Target, the Mll5951 protein from Alphaproteobacteria: MIETLESNHPSAYSLTMPFARKLILHVPVSDETLLDGFVEQCLNDGVSLVAVVGPGCARVEDIIDEIVVGDGSDETRFISTTSHPDEPFEDVLNMARAWEFERGDPVEEVRL

Starting minibinder: QMTSREYNIIKEIEIWAYLKEKYNGNLEAIEKVLEELLADDKIPPPLKKIHKQILLRVRRRMQ

Here is the predicted structure of the unmutated complex.
Amino acid sequence: MIETLESNHPSAYSLTMPFARKLILHVPVSDETLLDGFVEQCLNDGVSLVAVVGPGCARVEDIIDEIVVGDGSDETRFISTTSHPDEPFEDVLNMARAWEFERGDPVEEVRL
Amino acid sequence: QMTSREYNIIKEIEIWAYLKEKYNGNLEAIEKVLEELLADDKIPPPLKKIHKQILLRVRRRMQ
């Protein structure tokens, strides 16, 4: 077994655990410049859903969508996004649990 | 066993090919029809998401 010594900041060679395939992202985010790196990690990790909850979630969802598309040339860049300004959290969690083909995958909460 | 992400990528490619054929590659016409679809509250959210991604890519090509 190869020993891994890096527990540093996520990168292309990061040894941190990958994201679950279904995420709930809480807003407000502490620093919106982190969204670029977050989206790239989601793409690298195979995330299928990012459900955004909290004040201003629709704007953050739009920012995520813009980053996912990038210059528009890479059709393999895709993440489903939703925004939930007024739903009880349990309803969002239940929607994410039932999302499409990843039944049984955990839902991971993320705060940036 | 296909993931939701892989499924949706394939669906996006199929829809984009259909739109290019139907509108003879006219990006302005494709943009307009996508904007009208996304404004329709009766369209299921997963279908809207795929069309929104296509719209964003169309807009990138128009810039």

All structures and binding effects here are inferred by computation, not observed in experiments.

## Mutant 1

How does the binder fare with leucine in place of Ser4, phenylalanine in place of Tyr7 and tryptophan in place of Leu56?

Result: It is far inferior by the score, so the starting design remains the parent sequence. In helix 1, Ser4 normally hydrogen-bonds to target Glu100, Phe101 and Glu102, and Tyr7 rests against target Phe101. In helix 3, Leu56 covers target Asp65 and Val69. The mutant cannot be placed reliably, so its contacts are unknown.

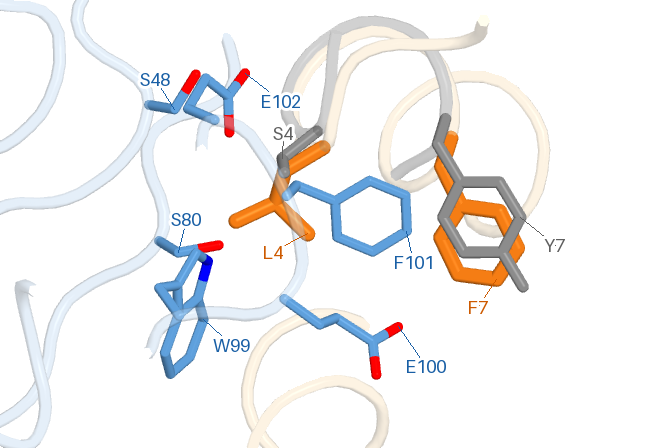
Leucine and phenylalanine (orange) in place of Ser4 and Tyr7 (gray), with target Glu100, Phe101 and Glu102 (blue). These views use one predicted model apiece and draw its polar contacts as dashes; the discussion ignores those that don't recur across predictions.

## Mutant 2

What follows from phenylalanine in place of binder Trp16 and isoleucine in place of Arg57?

Result: The pair is computed to be favorable and enters the parent sequence. Phe16, in helix 1, lies against target Glu75, which tryptophan only grazes. Ile57, in helix 3, gives up hydrogen bonds to the backbone of target Asp74 and Arg77 but touches target Val69 as well as Gly72. Closer packing along this loop may explain the gain, though neither swap is tested alone.

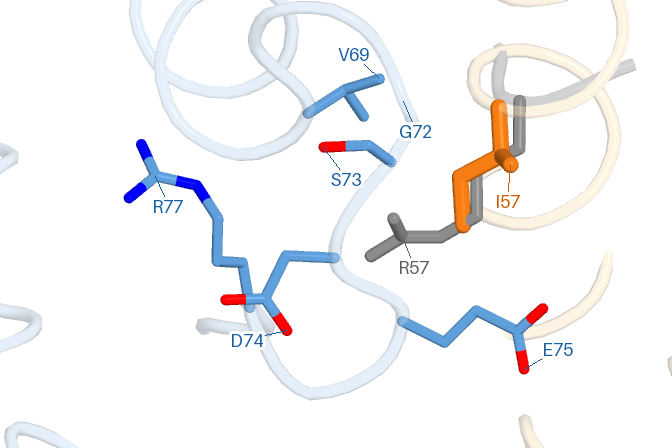
Isoleucine in place of Arg57, with target Val69, Gly72, Asp74 and Arg77.

## Mutant 3

What does histidine in place of Lys49 do in the binder's helix 3?

Result: This mutant is superior by the score and becomes the parent sequence. Lysine forms salt bridges with target Glu61 and Asp65. Histidine instead hydrogen-bonds to that aspartate, keeps a bond to target Thr81, and meets target Phe78 and Ser80. A compact polar ring may suit this strand by combining packing with hydrogen bonding.

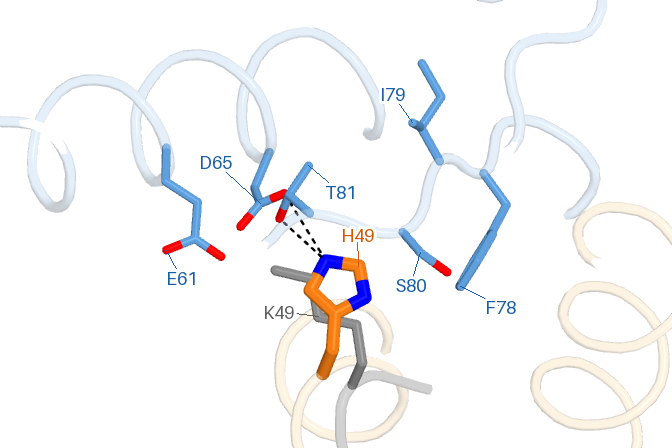
Histidine in place of Lys49, with target Glu61, Asp65, Phe78 and Thr81.

## Mutant 4

What happens with tyrosine in place of Glu12 in the binder's helix 1?

Result: The swap is computed to be strongly unfavorable and is dropped. Like glutamate, tyrosine touches target Phe78, and it adds packing and a backbone hydrogen bond at target Glu75. However, binder His49, Gln53 and Leu56 lose contact with target Phe78, Asp65 and Glu66, respectively. The bulky ring may disturb how helix 3 sits.

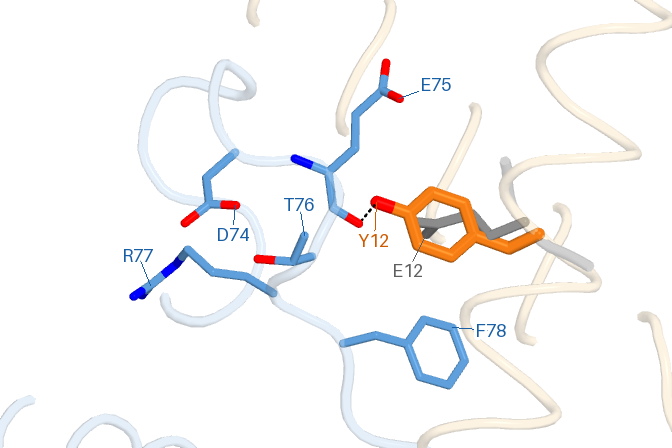
Tyrosine in place of Glu12, with target Glu75 and Phe78.

## Mutant 5

What if the binder has glutamine in place of Phe16, asparagine in place of Gln53 and phenylalanine in place of Leu56?

Result: By the score, it is far inferior to the parent sequence, which stays. Position 16 lets go of target Glu75, and position 53, in helix 3, trades target Asp65 and Phe78 for Val69. Phe56 keeps leucine's partners. Lost packing at the smaller, polar side chains is a plausible cause.

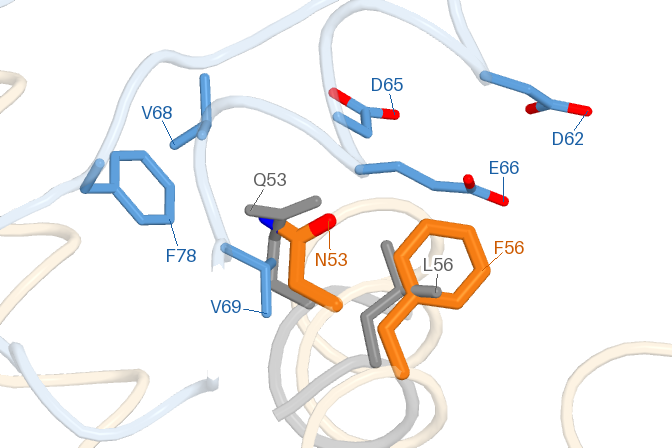
Phenylalanine in place of Leu56 and asparagine in place of Gln53, with target Asp65, Val69 and Phe78.

## Mutant 6

How do tyrosine in place of Arg5, proline in place of Glu12 and valine in place of Phe16 affect the binder?

Result: These helix 1 swaps are computed to be highly unfavorable, and none is kept. The binder shifts on the target. Position 5 abandons hydrogen bonds to target Leu43, Ser48 and Phe78 and lies against target Phe101, while Val16 loses target Glu75. Pro12 still touches target Phe78, but proline lacks a backbone amide hydrogen and may distort the helix.

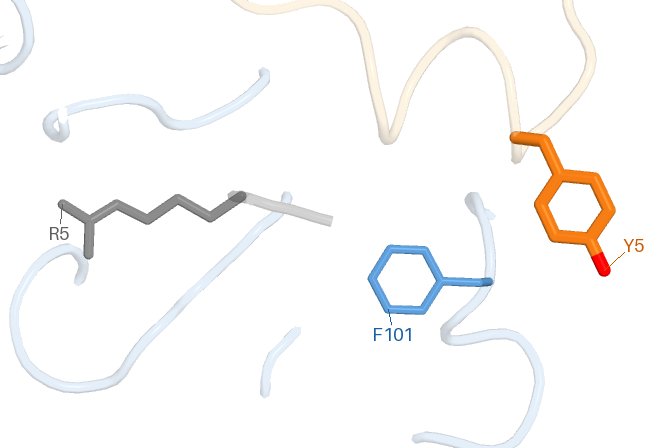
Tyrosine in place of Arg5, with target Phe101 and the old binder overlaid on the new pose.

## Mutant 7

What is the effect of phenylalanine in place of binder Tyr7 alone?

Result: The score is essentially level, and the parent sequence keeps tyrosine. Either ring leans on target Phe101, so the hydroxyl appears dispensable. This suggests that the first mutant's decline involves its other swaps.

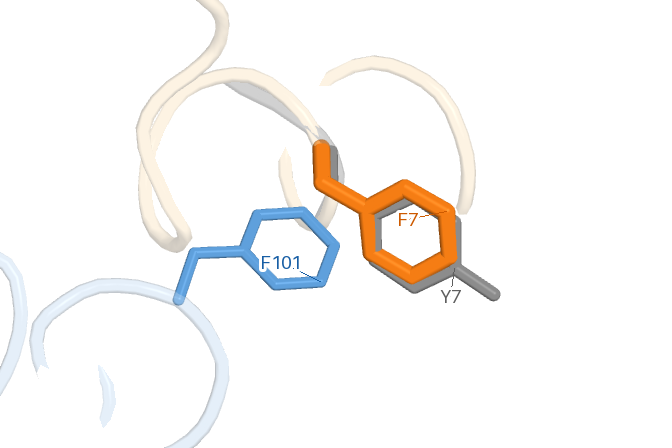
Phenylalanine in place of Tyr7, with target Phe101.

## Mutant 8

How does the binder respond to leucine in place of Ile9, glutamate in place of Leu56 and lysine in place of Arg60?

Result: Far inferior by the score, this mutant is set aside. In the parent sequence, Ile9 contacts target Thr76 and Phe78, Leu56 covers target Asp65, Glu66 and Val69, and Arg60 reaches target Gly70 and Asp71. No dependable arrangement emerges for the mutant, so repulsion between Glu56 and the acidic target helix is only a hypothesis.

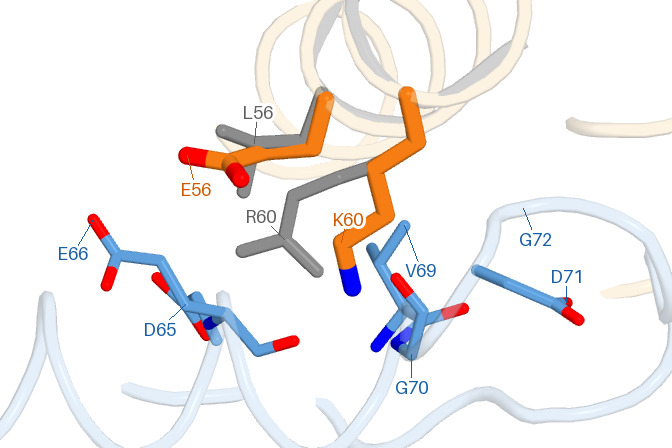
Lysine in place of Arg60 and glutamate in place of Leu56, overlaid on the parent sequence's pose, with target Asp65, Glu66 and Gly70.

## Mutant 9

What comes of glutamine in place of binder Glu12, serine in place of Lys42 and leucine in place of Gln53?

Result: The combination is computed to be favorable, and all three swaps join the parent sequence. Gln12 exchanges contact with target Phe78 for hydrogen bonds to the backbone of target Glu75 and Arg77. Its amide can donate such bonds, as a carboxylate cannot. Leu53 keeps target Asp65 and Phe78 and adds Val69, plausibly suiting this partly nonpolar patch. Position 42, in a loop, stays clear of the target. No single swap can be credited.

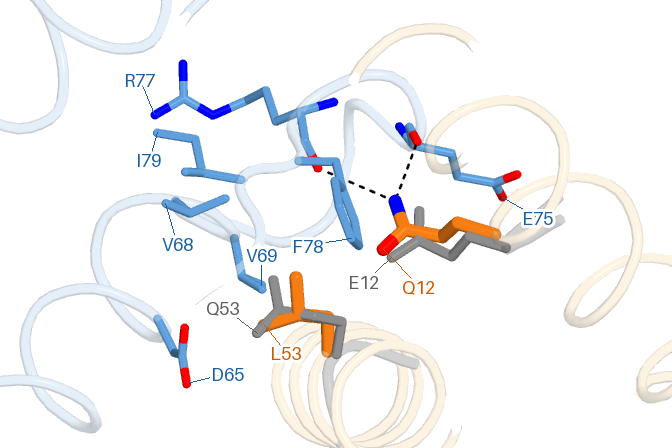
Leucine in place of Gln53 and glutamine in place of Glu12, with target Val69, Glu75, Arg77 and Phe78.

## Mutant 10

What if the binder's helix 1 carries alanine in place of Ser4, methionine in place of Arg5 and threonine in place of Asn8?

Result: The mutant is inferior by the score and is not retained. Ala4 touches target Phe101, Met5 target Gly46 and Ser48, and Thr8 target Phe78. The old residues' hydrogen bonds, including those to target Glu100 and Glu102, disappear. Packing alone apparently does not replace them.

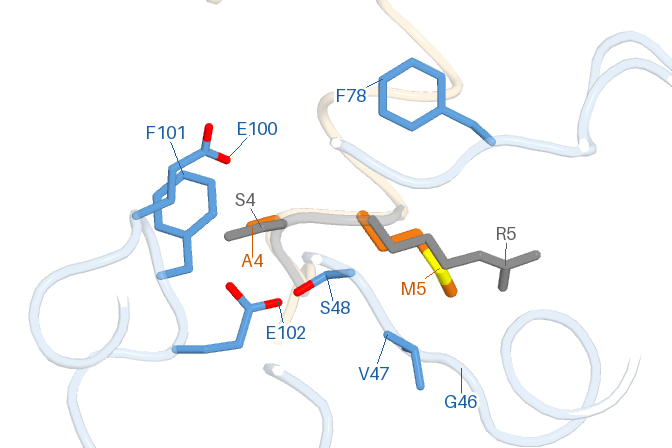
Methionine in place of Arg5 and alanine in place of Ser4, with target Ser48, Phe78, Glu100 and Glu102.

## Mutant 11

Where do methionine in place of Gln12, lysine in place of His49 and phenylalanine in place of Leu53 leave the binder?

Result: The set is computed to be very unfavorable, and the parent sequence stands. Met12 lies against target Glu75 and Phe78 without glutamine's hydrogen bonds. Lys49 regains salt bridges to target Glu61 and Asp65, and Phe53 additionally reaches target Val68. The lost bonds or crowding by the larger ring may outweigh these additions.

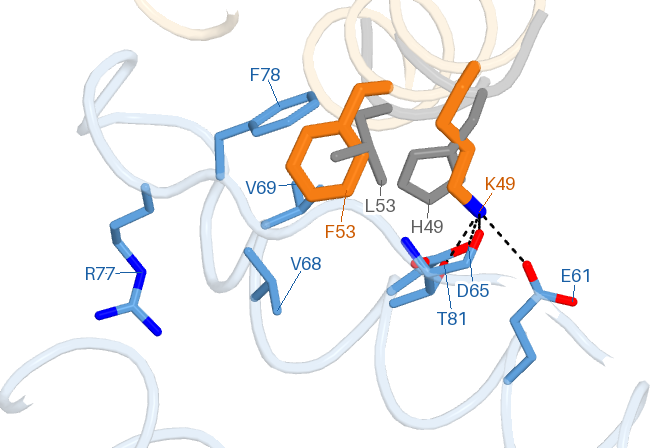
Lysine in place of His49 and phenylalanine in place of Leu53, with target Glu61, Asp65, Val68 and Phe78.

## Mutant 12

What do arginine in place of Lys52, tryptophan in place of Arg60 and lysine in place of Arg61 do in the binder's helix 3?

Result: They give a design that is inferior by the score, so none carries forward. Arg52 extends lysine's salt bridges with target Asp62 and Asp65 to Glu66, and Trp60 retains target Gly70 and Asp71. Lys61 merely brushes target Gly72, losing arginine's hydrogen bond there and its salt bridge to target Glu75. Binder Lys20 also loses that glutamate, so a looser hold on the loop may be responsible.

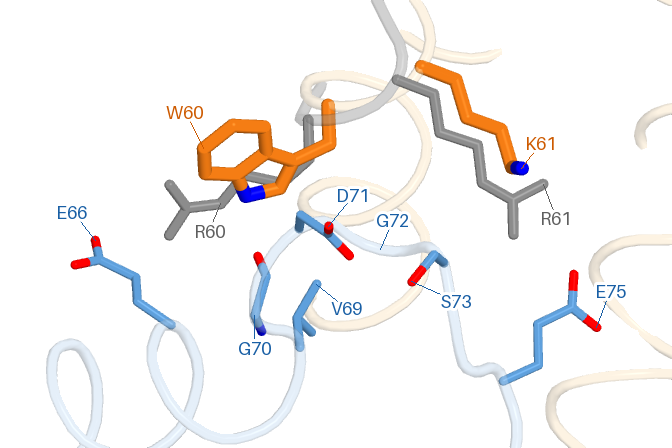
Tryptophan in place of Arg60 and lysine in place of Arg61, with target Gly70, Asp71, Gly72 and Glu75.

## Mutant 13

How does a binder with glutamate in place of Tyr7, isoleucine in place of Lys11 and lysine in place of His49 compare?

Result: It is computed to be about neutral, leaving the parent sequence unchanged. Glu7 still touches target Phe101, and position 11 has no lasting target contact either way. Lys49 restores salt bridges to target Glu61 and Asp65, while binder Ser4 and Asn8 lose hydrogen bonds to target Glu100. Gains and losses may cancel.

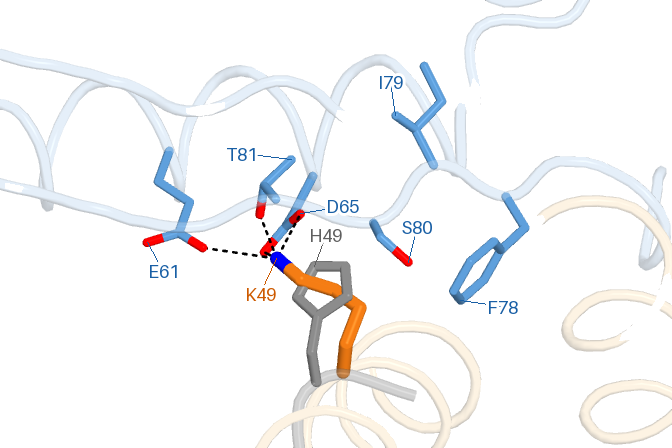
Lysine in place of His49, with target Glu61, Asp65 and Thr81.

## Mutant 14

What happens with tryptophan in place of both binder Arg5 and Ile57, plus tyrosine in place of Arg61?

Result: This mutant is far inferior by the score and is discarded. Trp5 leaves target Gly46 and Ser48 to lie on Thr76 and Phe78. Trp57 spreads onto target Asp74 and Glu75, and Tyr61 offers that glutamate a hydrogen bond instead of a salt bridge. Binder Gln12 and Phe16 lose their loop contacts, suggesting that the large rings crowd this region.

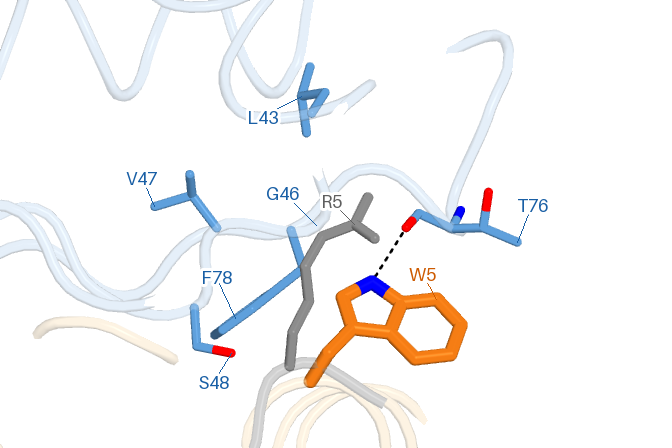
Tryptophan in place of Arg5, with target Gly46, Ser48, Thr76 and Phe78.

## Mutant 15

What follows from isoleucine in place of binder Asn8 and asparagine in place of Phe16?

Result: The pair is computed to be strongly unfavorable and is not adopted. Ile8 still meets target Phe78, but its side chain cannot hydrogen-bond to target Glu100. Asn16 loses target Glu75, and binder Gln12 loses its bonds to the same loop. Either swap could contribute.

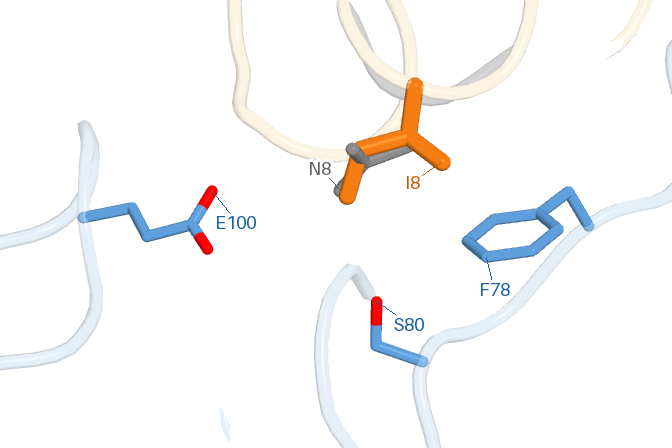
Isoleucine in place of Asn8, with target Phe78, Ser80 and Glu100.

## Mutant 16

What does alanine in place of binder Arg60 do?

Result: The score hardly moves, and the parent sequence keeps arginine. Alanine still touches target Asp71 but lacks the hydrogen bond to the backbone of target Gly70, which therefore seems to contribute little.

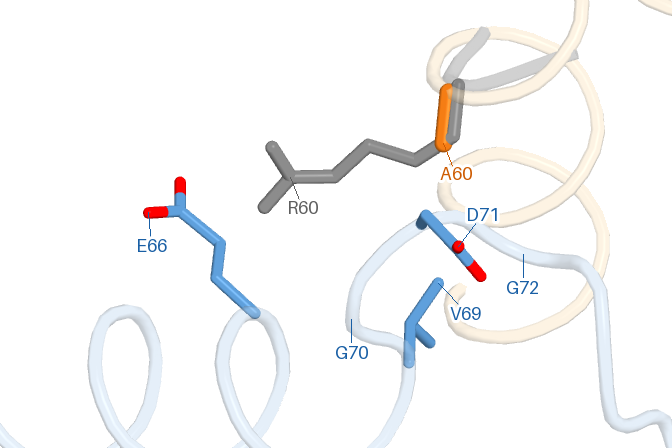
Alanine in place of Arg60, with target Gly70 and Asp71.

## What the predictions favor

The best design is mutant 9, far superior to the start by the score and with a confidently predicted interface: QMTSREYNIIKQIEIFAYLKEKYNGNLEAIEKVLEELLADDSIPPPLKHIHKLILLIVRRRMQ

It carries forward Gln12, Phe16, Ser42, His49, Leu53 and Ile57.

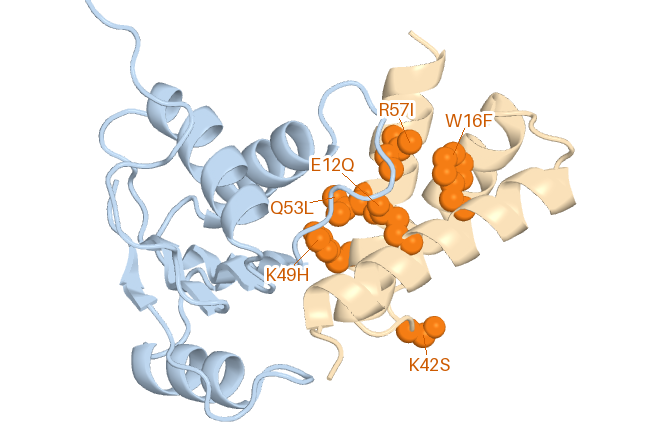
The final complex, with the target pale blue, the binder pale orange and side chains that differ from the start as orange spheres.

In binder helix 1, the predictions favor hydrogen-bonding side chains: Ser4 and Asn8 toward target Glu100, Arg5 toward the backbone of target Phe78, and Gln12 toward the backbone of target Glu75 and Arg77. Binder Phe16 lies against target Glu75, while binder Lys20 and Arg61 complement that residue's charge.

In helix 3, they favor medium-sized nonpolar side chains, with Leu53, Leu56 and Ile57 around target Val69, and Ile50 joining helix 1's Ile9 on target Phe78. Binder Lys52 pairs with target Asp62 and Asp65. Histidine is preferred at binder position 49 when tested alone, although lysine is tolerated in one combination. Positions 7 and 60 appear permissive.

The predictions disfavor tyrosine at binder position 12. Less certainly, because the swaps come in groups, they also argue against stripping hydrogen bonds from positions 4, 5 and 8, removing the ring at 16, replacing Arg61, putting proline in helix 1, placing an acid at 56, or adding large rings at 5, 53, 56 or 57.